The target is a thioesterase domain-containing protein from the Terrabacteria group.

Target sequence: MTEIPGLDGVLGVEHVELTADRVVVRFTIGAQHLQPFGIPHGGTYCTVHESTASLAGQIWLGTQGIVVGTNNSTDFIRQAKVGDTITTTATPIHRGRTQQLWHLESVGPDGKLVAQGQVRLANLDQPVPPEMVAQFEGR

Starting minibinder sequence: SLEGFSPEERESFLRLYSLARFLADRYGREIDPAEFRRSFRSEFRELRKGKPSEREAFQALVKKFFGRR

Here is the predicted structure of the unmutated complex.
Amino acid sequence: MTEIPGLDGVLGVEHVELTADRVVVRFTIGAQHLQPFGIPHGGTYCTVHESTASLAGQIWLGTQGIVVGTNNSTDFIRQAKVGDTITTTATPIHRGRTQQLWHLESVGPDGKLVAQGQVRLANLDQPVPPEMVAQFEGR
Amino acid sequence: SLEGFSPEERESFLRLYSLARFLADRYGREIDPAEFRRSFRSEFRELRKGKPSEREAFQALVKKFFGRR
Repeated sequence: MTEIPGLDGVLGVEHVELTADRVVVRFTIGAQHLQPFGIPHGGTYCTVHESTASLAGQIWLGTQGIVVGTNNSTDFIRQAKVGDTITTTATPIHRGRTQQLWHLESVGPDGKLVAQGQVRLANLDQPVPPEMVAQFEGR
Repeated sequence: SLEGFSPEERESFLRLYSLARFLADRYGREIDPAEFRRSFRSEFRELRKGKPSEREAFQALVKKFFGRR
């Protein structure tokens, strides 16, 4: 059983599609997604947009470095309800040598837009962590 | 298990496989190592011809192993 680490795991994010040109995730609104008055916290969408774009950008960049977020602009369009499954899709706007810009859309179960925005990533010239490499070298 | 790889091929494979395993582990996907190695060998042949970059090869491998469902 794979447990997703960190905030994505707390939010119950599931990955539907992982490619260099498109990442699709989903989550179902529960108690952990709510602000104190019982409606979905806008920060939930900001968080999911950020991680979805970062994953997409990392897949596109590959092994040439790592991505970090540098800006997140998210508009909250429509209020969802507890029990709604939200689908978030990242698609590219620009992917260059030093920066990337990704478009994010979150839709509810009826396909209507709940949130949308953009995430800017920086491509850092740092190696992918080496921990997995040792498994092959031991042979 | 990387028998028959040149030093350049070995380094490239390990970088690509490390990132692919990282993604698989974080996102609940499984990768058959033998299948990944075979797919890499096919893509690496193209890299040696100067066609796809290592990034492009990685993107193709991700699509094969993690694409839709």

All structures and binding effects described here are computed, not measured.

Once Q59M is introduced, the binder is predicted to hold the target more loosely than the starting design does. Binder Q59, in helix 3, rests against target A20 and hydrogen-bonds to the backbone of target W60. Methionine lacks the amide for that bond, which may explain why the mutant has no reliable modelled pose. The start remains the running best.

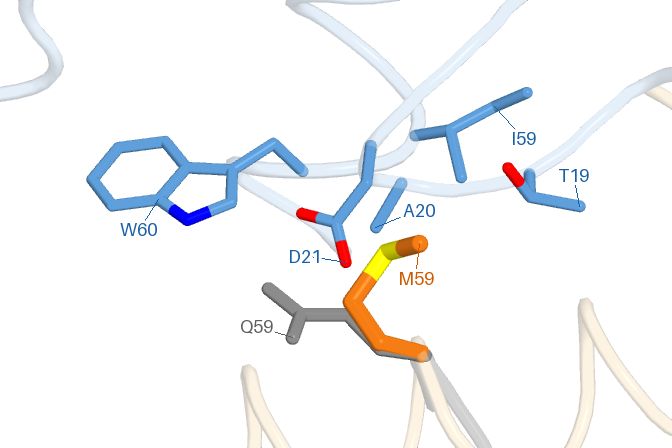
Q59M laid onto the earlier pose, with the old side chain gray, the new one orange and target residues, including A20 and W60, blue. Here and below, any dashes link polar atoms that lie close in one sampled model; only those that persist from model to model count as bonds in the text.

R26Y+V62L, compared with the running best, produces looser predicted binding. Binder R26 in helix 1 only grazes target I4 and P5, while V62 in helix 3 sits against target I59. The mutant cannot be placed with confidence, and neither mutation can be blamed alone.

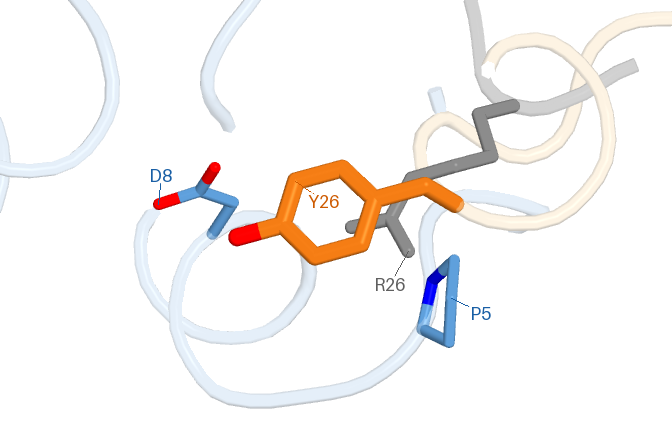
R26Y with target P5 and D8.

The binder bearing L19R is predicted to underperform the running best. From helix 1, its L19 nestles against target Q58, G62, T63 and V128. Arginine leaves the pose uncertain, plausibly because a long, charged side chain fits poorly where leucine packs.

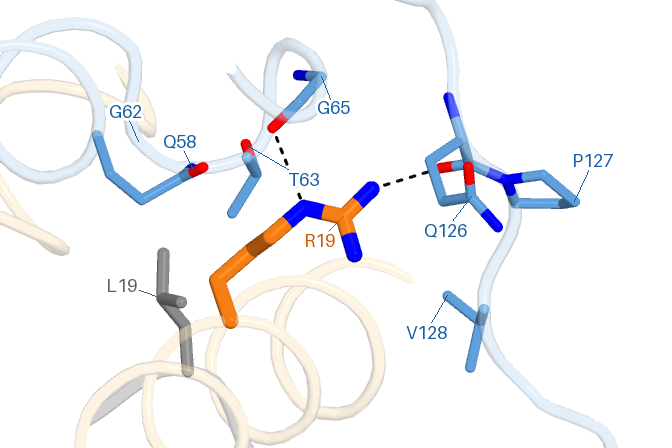
L19R with target Q58, G62, T63 and V128.

When R15F is modelled, the complex is destabilized. Binder R15, also in helix 1, leans on target T63, and no dependable pose emerges with phenylalanine. A flexible, polar side chain may suit this loop threonine better than a rigid ring.

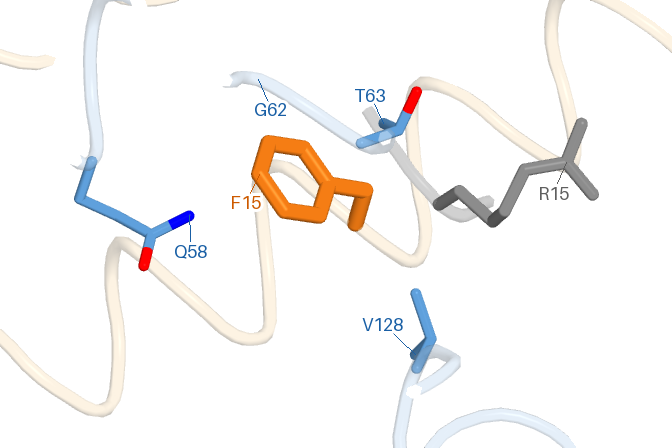
R15F with target Q58, G62, T63 and V128.

Once F66L is introduced, the binder is expected to grip the target more tightly. Both side chains reach from helix 3 to target L18, so the contact partner is unchanged. The smaller, aliphatic leucine may simply fit that hydrophobic spot better. F66L is carried forward.

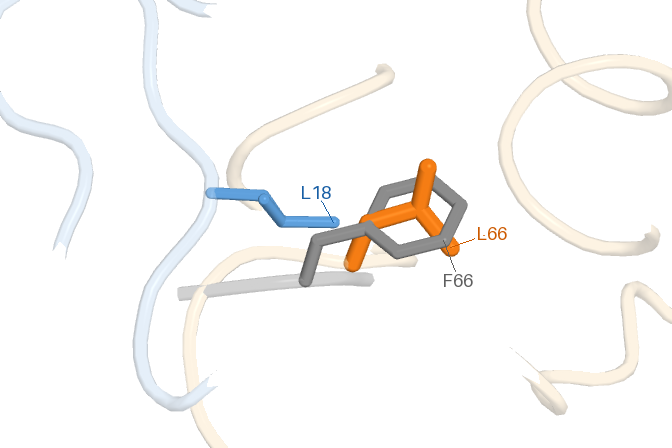
F66L with target L18.

L23F+E54R, compared with the running best, produces far looser predicted binding. Binder L23 in helix 1 brushes target L55 and I59, and E54 in helix 3 hydrogen-bonds to target T63. The mutant has no trustworthy pose. Added bulk at 23 could contribute, as could replacing a negative hydrogen-bond acceptor with a positive donor at 54.

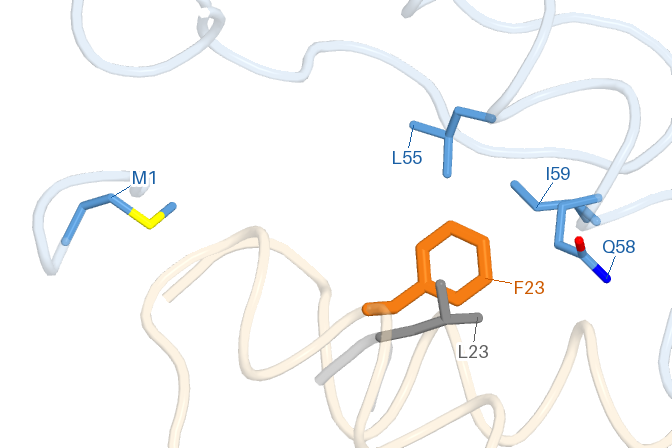
L23F with target L55, Q58 and I59.

The binder bearing L66Y is predicted to fall far short of the running best. Its leucine meets target L18, whereas tyrosine gives no reliable placement. Leucine thus ranks above both aromatic residues here, suggesting that a ring fits less well, and tyrosine's hydroxyl may also be costly to bury.

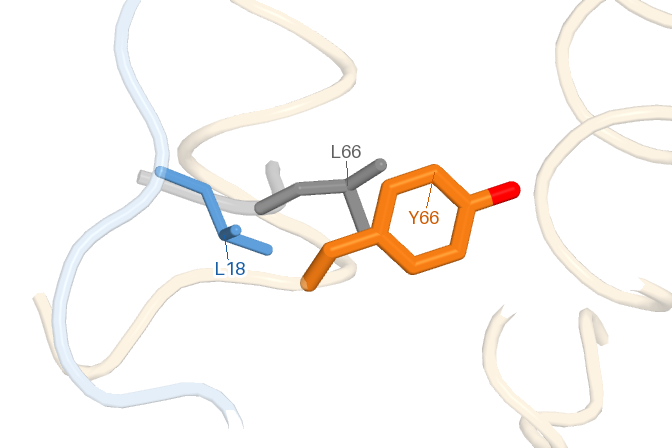
L66Y with target L18.

When L16I+R21L is modelled, the complex is greatly stabilized. Both positions lie in helix 1. Residue 16 skims target T63 before and after, while L21 gives up the arginine's contact with target M132, so local contacts do not explain the gain. Elsewhere, binder R29 and R55 gain hydrogen bonds to the backbones of target H15 and L61, respectively, and binder E54 gains one to target Q64. These may outweigh the lost packing of binder L2 on target F136 and binder L19 on target G62. Both mutations are kept, their separate contributions unknown.

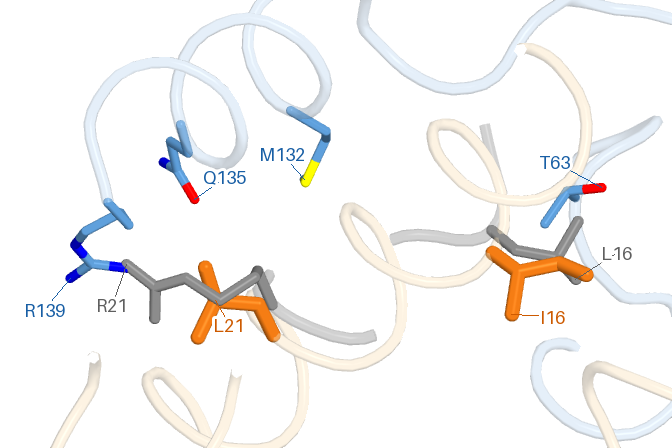
L16I+R21L with target T63, M132, Q135 and R139.

Once R26E+G28I is introduced, the binder is predicted to bind more loosely. Position 26 trades target P5 for E3 and I4, and loop position 28 loses its faint contact with target T2. Binder Y27, R29 and Q59 also lose interactions with target L55, H15 and W60, respectively. Repulsion from target E3 or the loss of glycine's flexibility could be responsible.

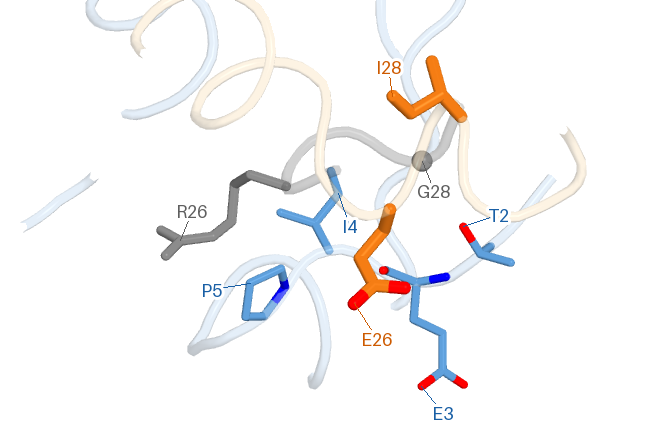
R26E+G28I, with the old binder laid onto the new pose, beside target T2, E3, I4 and P5.

R29E, compared with the running best, produces weaker computed binding. The binder's loop arginine hydrogen-bonds to the backbone of target H15, while glutamate finds no lasting partner. A likely reason is that arginine can donate a hydrogen bond to a backbone carbonyl and glutamate cannot.

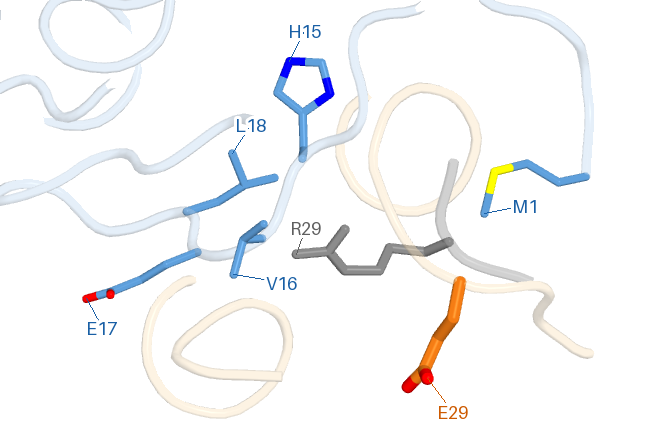
R29E with target H15, V16 and E17.

The binder bearing F22Q+R29L is predicted to underperform the running best by a wide margin. In helix 1, F22 lies against target M132, but glutamine only grazes target P129. Leucine at 29 reduces the hydrogen bond with target H15 to a light touch, and binder R55 loses its bond to target L61. Both hydrophobic and polar losses may matter.

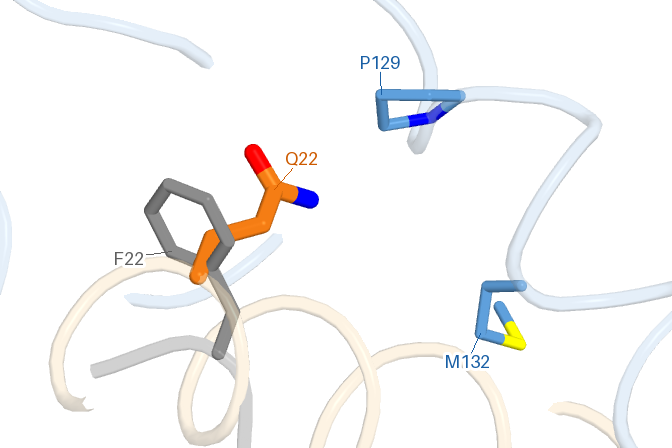
F22Q with target P129 and M132.

When L14I+F58L is modelled, the complex is strongly destabilized. Position 14 in helix 1 goes from no steady contact to brushing target V133, and position 58 in helix 3 still meets target I59 and G62. The pose shifts, however: binder L2 and L19 gain packing, while binder Y27 and R29 lose their hold on target H15. The phenylalanine ring may help set the binder's orientation, though this pair cannot isolate its role.

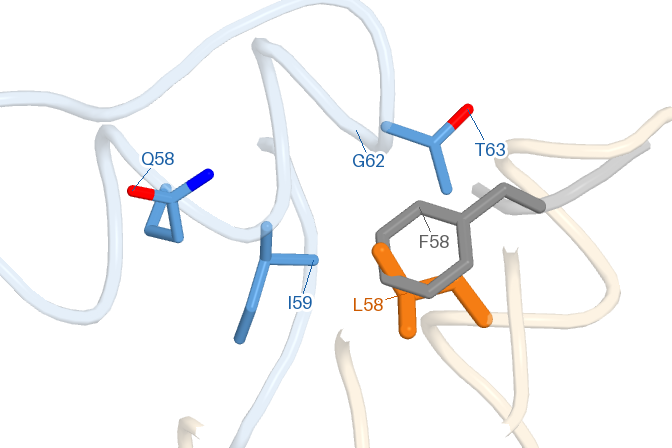
F58L with target Q58, I59, G62 and T63.

Once Y27H+R69E is introduced, the binder is expected to bind far more loosely. Histidine in helix 1 keeps the tyrosine's contacts with target H15 and L55 and adds L18. At the binder's tail, R69 forms a salt bridge with target E14, bonds to the backbone of target H15 and packs against target V16. Glutamate loses all of these, retaining only a backbone-to-backbone bond with V16. Binder R29 and R55 lose hydrogen bonds too. Charge reversal near target E14 is a plausible cause, but it is not tested alone.

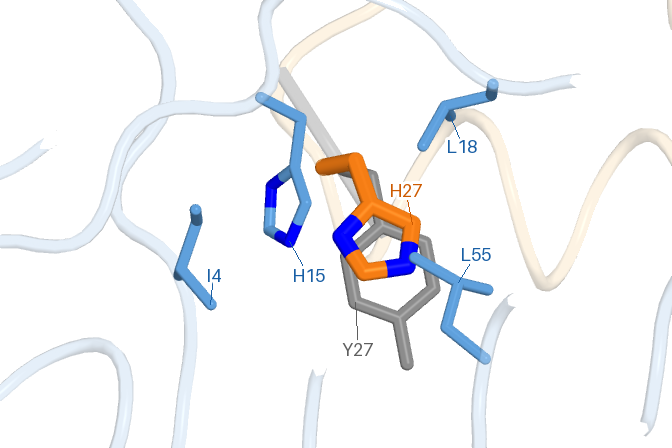
Y27H with target H15, L18 and L55.

Y27V, compared with the running best, produces tighter predicted binding. Valine keeps the contact with target H15 and exchanges target L55 for L18. Binder L19 regains target G62 and binder R55 bonds to the backbone of target W60, although binder R26, Q59 and L66 give up interactions. A compact hydrophobic side chain may let helix 1 settle more comfortably. Y27V joins the running best.

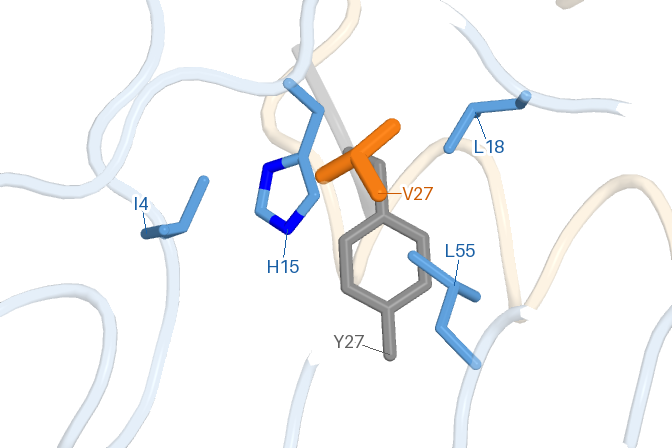
Y27V with target H15, L18 and L55.

The binder bearing V62E is predicted to do far worse than the running best. Glutamate keeps the valine's contact with target I59 and adds L18, but binder R29 and R55 lose their hydrogen bonds to the target backbone. Burying a charge between hydrophobic side chains probably costs more than the added contact returns.

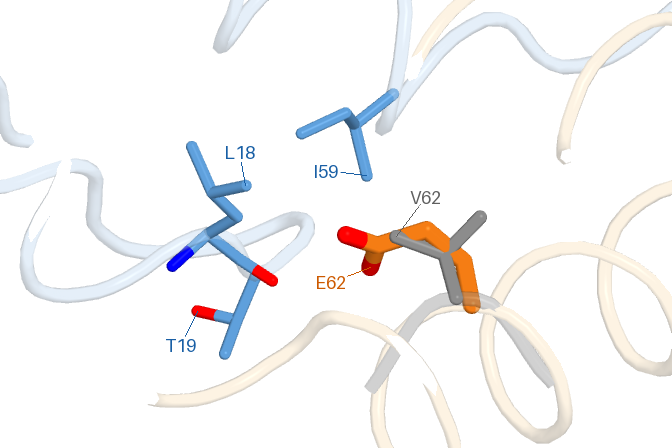
V62E with target L18, T19 and I59.

When L23F is modelled alone, the complex is destabilized. Where leucine lightly touches target L55 and I59, phenylalanine presses on L55 and Q58. Despite some packing gained elsewhere, binder L19 leaves target G62, and binder R29 and R55 lose their bonds to target H15 and W60. The ring may act as a wedge, and the running best keeps its leucine.

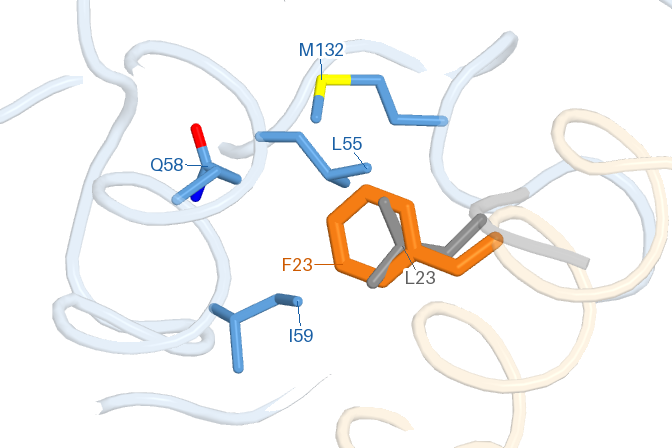
L23F with target L55, Q58, I59 and M132.

The best design overall carries L16I+R21L+Y27V+F66L. Its interface is modelled with confidence, and its predicted binding is far better than that of the start.

Final sequence: SLEGFSPEERESFLRIYSLALFLADRVGREIDPAEFRRSFRSEFRELRKGKPSEREAFQALVKKFLGRR

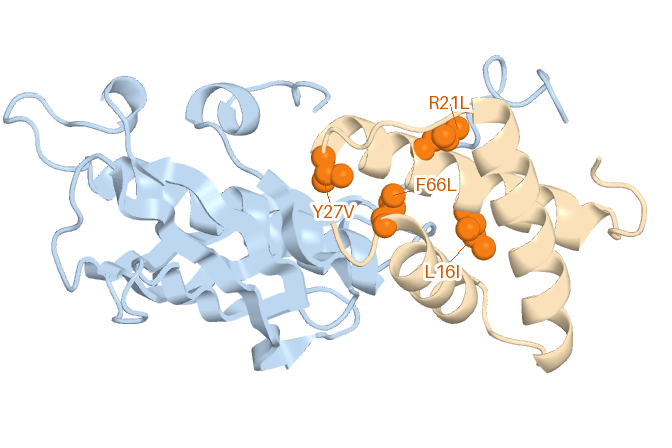
The final complex, with the target pale blue, the binder pale orange and the side chains that differ from the start as orange spheres.

For this target, the predictions favor compact hydrophobic side chains around target L18 and I59: valine at binder positions 27 and 62, and leucine at 66. They also favor binder R15 and L19 against the target loop at G62 and T63. Around this packing, they prefer side chains that hydrogen-bond to the target backbone, namely binder R29 to target H15 and binder Q59 to target W60. Binder R55 makes similar bonds but is never varied.

With evidence only from paired mutations, the predictions also support binder I16 with L21, aromatic F22 and F58, an acceptor at E54 facing target T63 and Q64, and a positive R69 near target E14. They disfavor aromatic rings at binder positions 15, 23 and 66, charge at the packing positions 19 and 62, and the loss of a hydrogen-bond donor at 29 or 59.